# Recognizing a mixed surface on a dihydropteridine diphosphokinase

A surface that mixes nonpolar side chains, exposed backbone and charged groups makes competing demands on a binder, which must cover the greasy parts while compensating the polar groups for the water they lose. This site on 2-amino-4-hydroxy-6-hydroxymethyldihydropteridine diphosphokinase from Aliidiomarina posed that problem to a 66-residue minibinder. All structures and binding outcomes described here were computed, not measured.

Target sequence: MSTGSSDDVLVFFGIGSNLQREKHVQAAVRELAALFHETPMTCSSVYESEALGFEGPPFYNLVTRVKTSMCLADVQAKIRMIESRYGRPPDAEKFSSRTLDIDILTYGDCVQSHRGDLEPALPRAEILTSPFVLKPLSELAPHGKHPVCGDTYAELWRRFAARHSGVNIQKVTHVSLVPLHDQ

Starting binder: QDPEERMRAVFERFMANPEALGEAQRAFVEILESASKSASTGEEKAELERLREKIRQYFREFLDAQ

Structure prediction before any mutation:
């Protein structure tokens, strides 16, 4: 009977915020580390990017990776609880600002359509379309393969950058990501 | 409808509009999910894997053309 980590699933999360963004991305990393405390969590660098598709302050974005035995529905439910603790701005439509977004990017090799609140579309489309997801993902897992298109994330980033001159995304070096609480 | 014909139609539409890459991914996922739900025999599962490889080929062609 197997009880070891060999049955675990590799999960990538995208994290983003453009409201008190340093505080909120640090909080997200701490919350995820606590949720997945039995396995190591790794993080990409934090990247700064402009708010795409709406008005608002620039975002911080990063990607994290864990291995877990938790099923997809439970993972999704837990990250929604984390998001709800930090809320949304009082008038989200008026301000295209995000207090804290945490999204499952991939759950192992799972490929599925959106089927409800706890069954998101996977892999997340923004992996292919959004430099603020793809760049940190390619940093963290350059040899990881996209579950649908089959290319590595490093190759996907190289091609994205070649197609999109003037991509405005920069690594941020002053933000400390401390997964575990430190007194 | 034949999954390969549907995939080709998706590919041709999104080649005409590269901004539709996310929509193309969603369409490919729907085709794969539908095929996966109906695949129960070894032959059907092998065909599912051939469809996955065809989609990978379409993505490579799209990315190379950009």
């Amino acid at each position: 009977m197997s009880t070891g980590s060999s049955d675990d699933v590799l999960v990538f999360f995208g994290i983003g915020s453009n409201l008190q963004r340093e505080k909120h991305v640090q909080a997200a990393v701490r919350e995820l580390a606590a949720l997945f405390h039995e396995t190591p969590m790794t993080c990409s660098s934090v990247y700064e990017s402009e708010a795409l598709g709406f008005e608002g302050p620039p975002f911080y974005n990063l990607v994290t990776r864990v291995k877990t035995s938790m099923c997809l529905a439970d993972v999704q439910a837990k990250i929604r609880m984390i998001e709800s603790r930090y809320g949304r701005p009082p008038d989200a439509e008026k301000f295209s600002s995000r207090t804290l977004d945490i999204d499952i990017l991939t759950y192992g090799d799972c490929v599925q359509s959106h089927r409800g609140d706890l069954e998101p579309a996977l892999p997340r489309a923004e992996i292919l379309t959004s430099p603020f997801v793809l760049k940190p993902l390619s940093e963290l897992a350059p040899h990881g393969k996209h579950p649908v298109c089959g290319d590595t994330y490093a190759e996907l980033w190289r091609r994205f950058a070649a197609r999109h001159s003037g991509v405005n995304i920069q690594k941020v070096t002053h933000v400390s990501l401390v997964p575990l609480h430190d007194q | 409808q034949d999954p390969e014909e549907r995939m080709r139609a998706v590919f041709e539409r999104f080649m005409a509009n590269p901004e539709a890459l996310g929509e193309a991914q969603r369409a490919f996922v729907e085709i794969l999910e539908s095929a996966s739900k109906s695949a129960s025999t070894g032959e059907e599962k092998a065909e599912l894997e051939r469809l996955r490889e065809k989609i990978r080929q379409y993505f490579r062609e799209f990315l190379d053309a950009q």

The binder's second helix placed Leu21 and Gln25 against target Leu128, and Val29 and Glu33 along the target loop from Val111 to Arg115. Its third helix laid Arg56 and Phe59 near target Cys149, while Leu63, Asp64 and the terminal Gln66 met target Arg159 and Arg163. Each variant was made from the best design so far, called the baseline, and compared with it.

## The polar loop and the Leu128 patch

E33L/Q66E scored far below the starting baseline. Binder Glu33 had hydrogen-bonded to the backbone and side chain of target Ser113 and formed a salt bridge with Arg115. Leucine, which can do neither, kept only the contact with Gln112, although binder Glu30 picked up a bond to Ser113. Glu66 lost its predecessor's hold on target Arg163, so either replacement could have contributed.

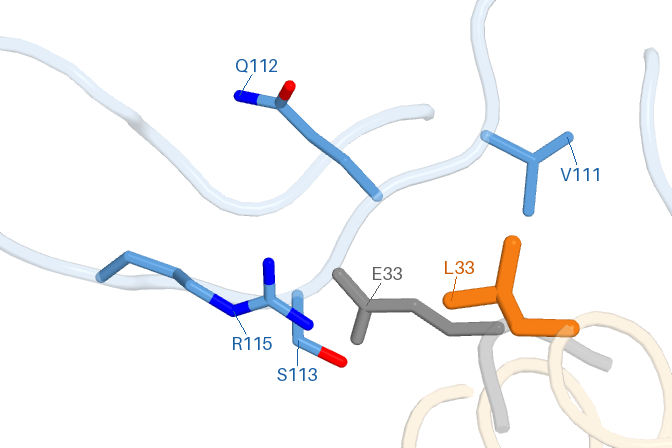
E33L beside target Val111, Gln112, Ser113 and Arg115, with the old side chain in gray, the new one in orange and the target's residues in blue. Dashes in these pictures mark polar contacts in a single prediction; the text follows the consensus of the predictions, so the two can differ.

G22L/Q25N/E33L/R56A was predicted to be severely damaging. No reliable binding arrangement emerged, so only the old contacts offered clues. Binder Gly22 had lain close to target Ala125 and Thr129, perhaps leaving little room for leucine. The other replacements shortened Gln25, which had bonded to the backbone of target Pro123, removed the Glu33 carboxylate and cut away the side chain resting on target Cys149 and Gly150.

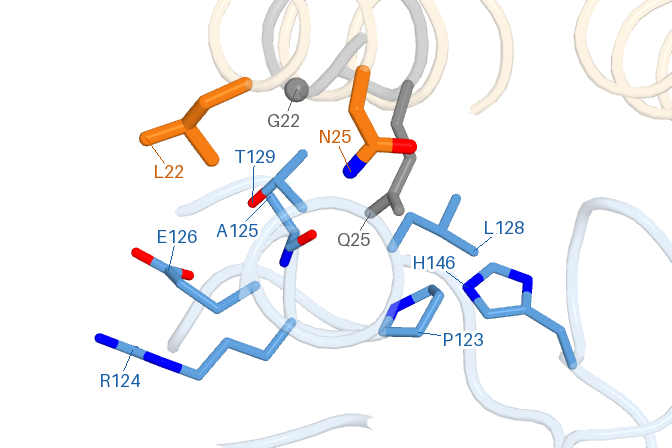
Q25N and G22L near target Pro123, Ala125, Leu128 and Thr129.

## The central surface and the arginine-bearing helix

With G22D/Q25M/V29I/L63Y, the modelled interaction became much weaker. Several contacts were added: Met25 reached target His146 and Val148, Ile29 reached Pro123, and Tyr63 reached Arg163. However, the hydrogen bond from position 25 disappeared, as did the salt bridge between binder Asp64 and target Arg159. Asp22 also put a charge beside target Thr129 with no evident partner. These polar costs may have outweighed the extra packing.

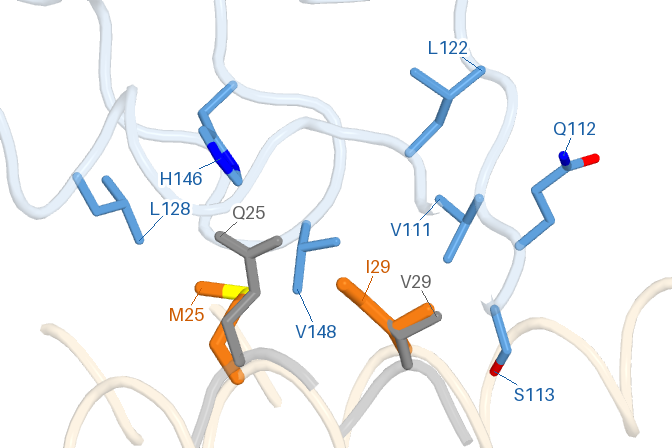
V29I and Q25M among target Val111, Gln112, Leu128, His146 and Val148.

K45R/L63Y was predicted to be advantageous and became the baseline. Position 45, in the third helix, made no lasting target contact with either side chain. Tyr63 kept the leucine's contact with target Arg159 and added Leu156, and an aromatic ring suits both a leucine and the flat end of an arginine. Tyrosine was thus the likelier contributor, though it was not tested alone, and the preceding variant's loss may have arisen from its other replacements.

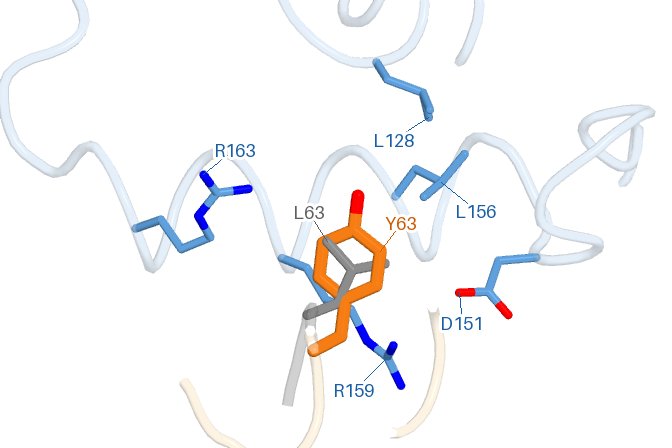
L63Y beside target Leu128, Leu156, Arg159 and Arg163.

The predicted effect of F59Q/Y63F was strongly negative. Gln59 still touched target Leu128 and Cys149, and also Val148, but put a polar amide where an aromatic ring had matched nonpolar surroundings. Phe63 left target Arg159 for Leu128, Leu134 and Phe160 while keeping Leu156. Binder Arg60 gained a salt bridge with target Asp151, whereas Gln25, Arg56 and Gln66 each lost a contact. The pattern suggested a shifted binder whose new interactions did not repay the old.

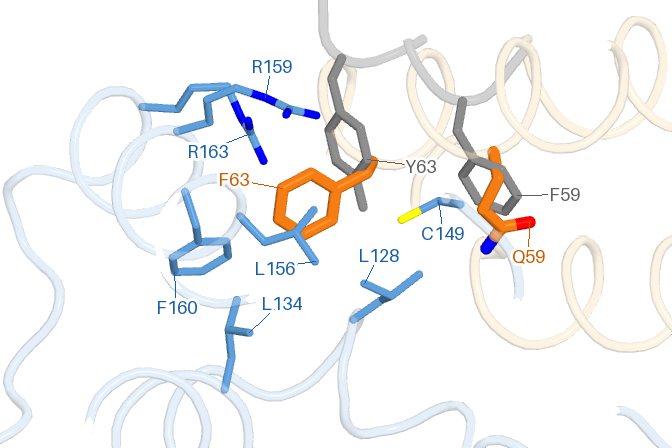
Y63F and F59Q near target Leu128, Cys149, Leu156 and Phe160, with the old binder laid onto the new pose.

## The loop from Val111 to Arg115

E33R alone scored below the baseline. It removed the hydrogen bonds from position 33 to target Ser113 and brought a positive charge close to Arg115. Binder Glu30 again bonded to Ser113, evidently without making up the loss. The likely reading was that this loop preferred a negatively charged hydrogen-bond acceptor at position 33.

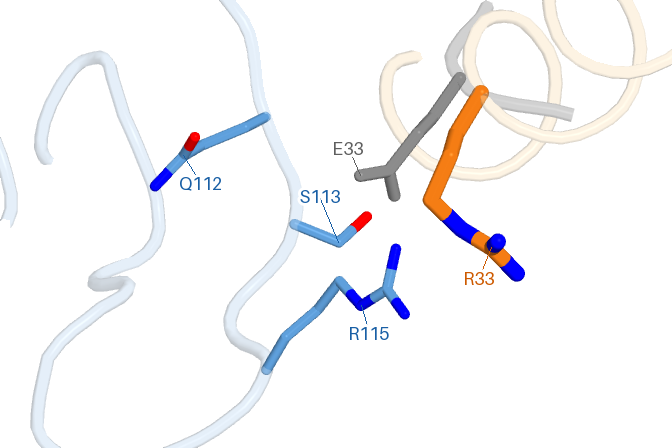
E33R facing target Gln112, Ser113 and Arg115.

V29S weakened the modelled interaction. Valine had nestled against target Val111 and Gln112, whereas the smaller, polar serine only grazed its surroundings. Other contacts slipped too, including the bond from binder Gln25 to the backbone of target Pro123. The valine probably both filled a nonpolar space and helped to seat the second helix.

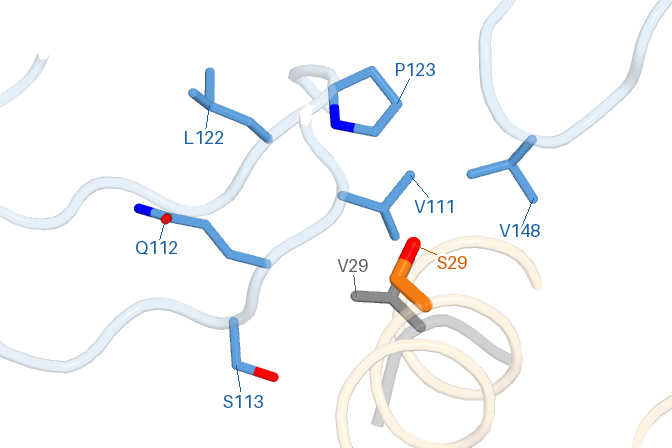
V29S near target Val111, Gln112, Leu122, Pro123 and Val148.

## The surface between Pro123 and Gly150

For Q25H the predicted effect was positive, and this variant became the baseline. Glutamine had hydrogen-bonded to target His146 and the backbone of Pro123. Histidine gave up both bonds, but lay against Pro123 and Ala125 while retaining Leu128. Binder Leu32 also came into contact with target Val111 and Val148. A compact, flat ring apparently fitted this largely nonpolar spot well enough to make those hydrogen bonds dispensable.

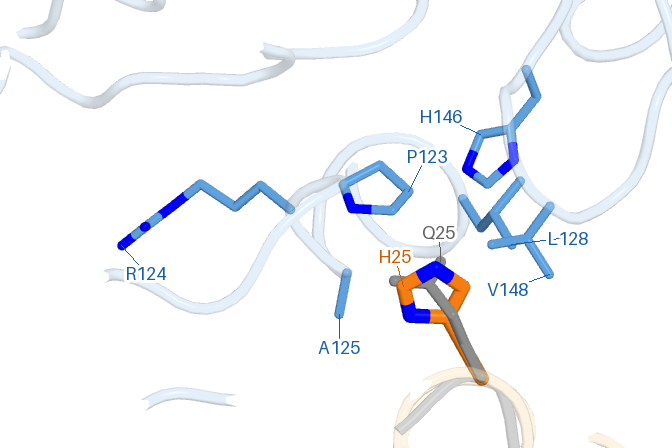
Q25H among target Pro123, Ala125, Leu128, His146 and Val148.

E30T/I55M/R56Y/Q66L fell far below the baseline in predicted binding. The model could not place this binder with confidence. Glu30 and Ile55 had only brushed target Ser113 and Val148, respectively, while Arg56 had rested on Gly150 and Gln66 on Arg163. Making these peripheral positions less polar overall brought no benefit, but the contacts did not explain so large a loss.

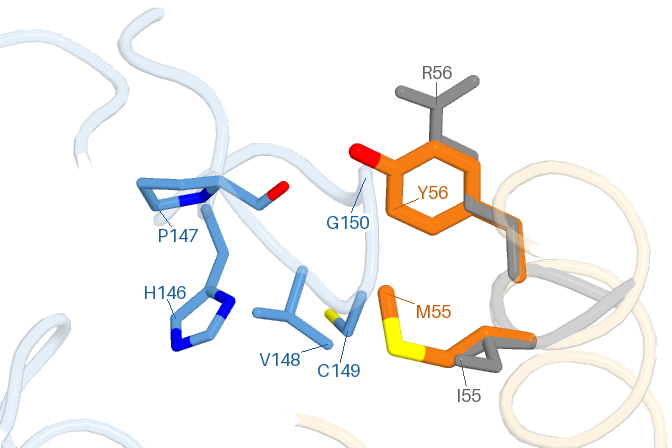
R56Y and I55M near target Val148, Cys149 and Gly150, with the variant laid onto the earlier design's pose.

R26W/F28R was predicted to be highly damaging. It too lacked a dependable docked structure, although in the baseline's second helix Arg26 had made no consistent target contact and Phe28 had merely skimmed target Val148. A charge in place of phenylalanine might have disturbed the binder's own packing, or the bulky tryptophan might have obstructed its approach.

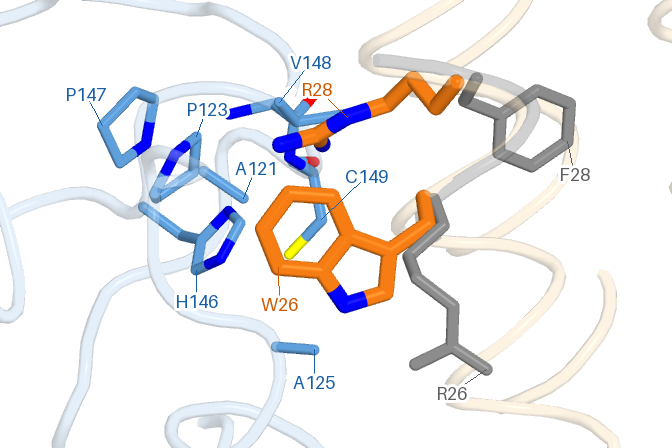
R26W and F28R near target Pro123, Ala125, His146 and Val148, with the variant laid onto the earlier design's pose.

## The Ser113 edge and the binder's loops

The modelled interaction was far weaker with E30G/E33K. No convincing complex was obtained. Lysine reversed the charge that had paired with target Arg115, and glycine removed the glutamate that had bonded to Ser113 in some earlier variants lacking Glu33. Glycine also tends to destabilize helices, which may have compounded the loss.

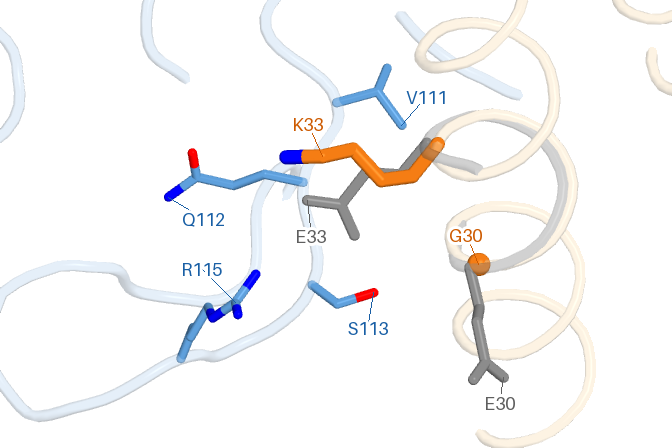
E33K and E30G beside target Gln112, Ser113 and Arg115.

E19D/S40K was predicted to be tolerated, scoring about level with the baseline, and was not carried forward. Both positions lay in binder loops and made no sustained target contact before or after. Shortening an acid and adding a positive charge there presumably had little bearing on recognition.

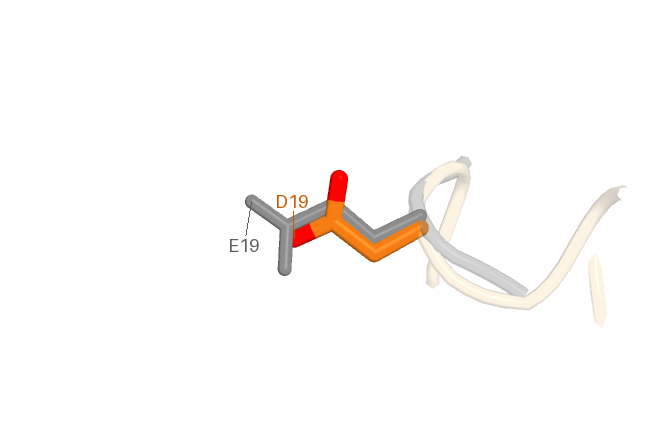
E19D, with no target residue close enough to be drawn.

## The polar loop and the aromatic contacts

E33G/F59M had a large negative predicted effect. Gly33 lost every polar link to target Ser113 and Arg115, retaining only a faint touch on Val111. Met59 kept target Cys149 but no longer reached Leu128, suggesting that a flexible chain covered less of this patch than the ring had. A new hydrogen bond from binder Tyr63 to the backbone of target Leu156 did not rescue the pair.

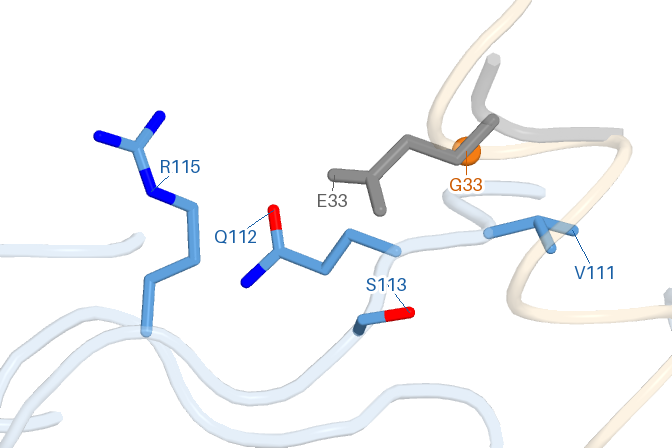
E33G near target Val111, Gln112, Ser113 and Arg115.

E33L/F59H likewise scored far below the baseline. Its placement on the target was too uncertain to interpret. Leucine removed the carboxylate, while histidine offered a smaller, more polar ring in place of the one covering target Leu128 and Cys149. Because Phe59 had only ever been replaced alongside another interface residue, its importance remained an inference.

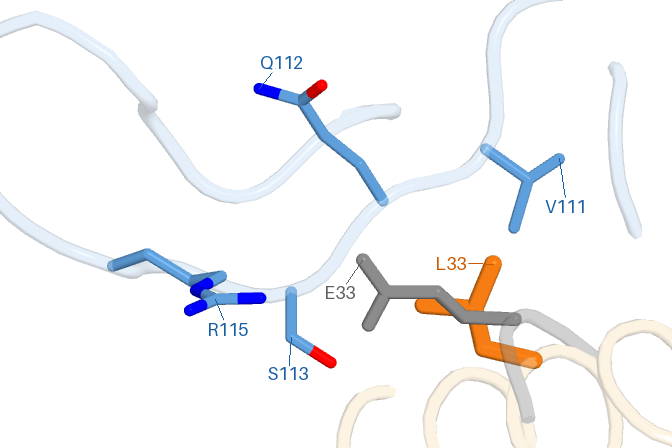
E33L beside target Val111, Gln112, Ser113 and Arg115.

F14L/E33D/K37R/F62W strengthened the modelled interaction and became the baseline. Asp33, though shorter than glutamate, preserved both hydrogen bonds to target Ser113 and the salt bridge with Arg115. Arg37 lay against Arg115, an arrangement that arginines can adopt despite their like charges. Trp62 rested on target Arg163, which phenylalanine had scarcely reached, plausibly offering it a broader aromatic face. Position 14, in the first helix, stayed clear of the target. The gain could not be assigned to any one replacement.

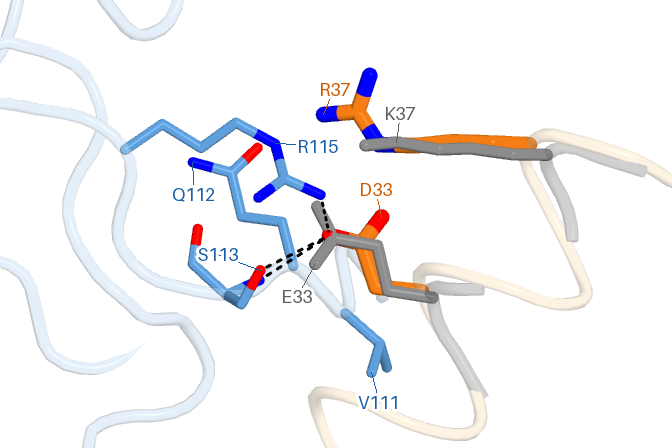
E33D and K37R beside target Gln112, Ser113 and Arg115.

## What the site asked of a binder

The best design carried F14L/Q25H/E33D/K37R/K45R/F62W/L63Y. It scored far above the starting binder, and its interface was predicted with confidence.

Final binder: QDPEERMRAVFERLMANPEALGEAHRAFVEILDSASRSASTGEERAELERLREKIRQYFREWYDAQ

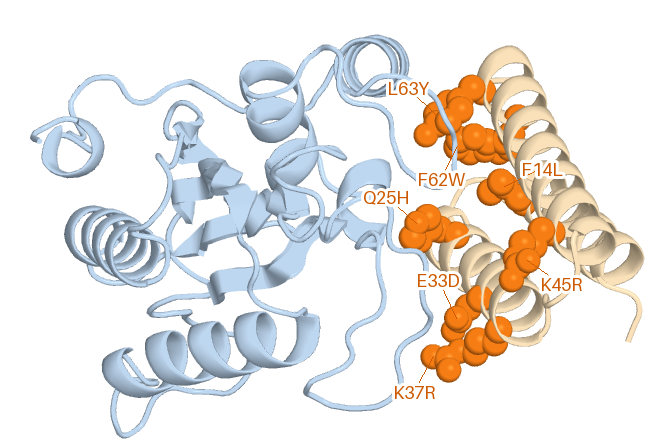
The whole final complex, with the target in pale blue, the binder in pale orange and the side chains that differ from the start as orange spheres.

The predictions favored a nonpolar center flanked by polar attachments. At one edge, target Ser113 and Arg115 were best served by a carboxylate at binder position 33, either aspartate or glutamate. In the center, the evidence was most direct for histidine over glutamine at 25, against target Pro123, Ala125 and Leu128, and for valine over serine at 29, against Val111 and Gln112. Binder Leu21, Leu32 and Phe59 completed the nonpolar cover, with Arg56 resting on target Cys149 and Gly150.

At the other edge, the favored design presented Trp62 and Tyr63 to target Arg163 and Arg159, respectively, and kept the Asp64 salt bridge and the Gln66 contact, although both aromatic replacements had arrived with others. The predictions argued against a positive or uncharged residue at 33 and a small polar one at 29. More tentatively, they discouraged replacing Phe59, enlarging Gly22, putting a charge at 28, or giving up salt bridges merely to add contacts.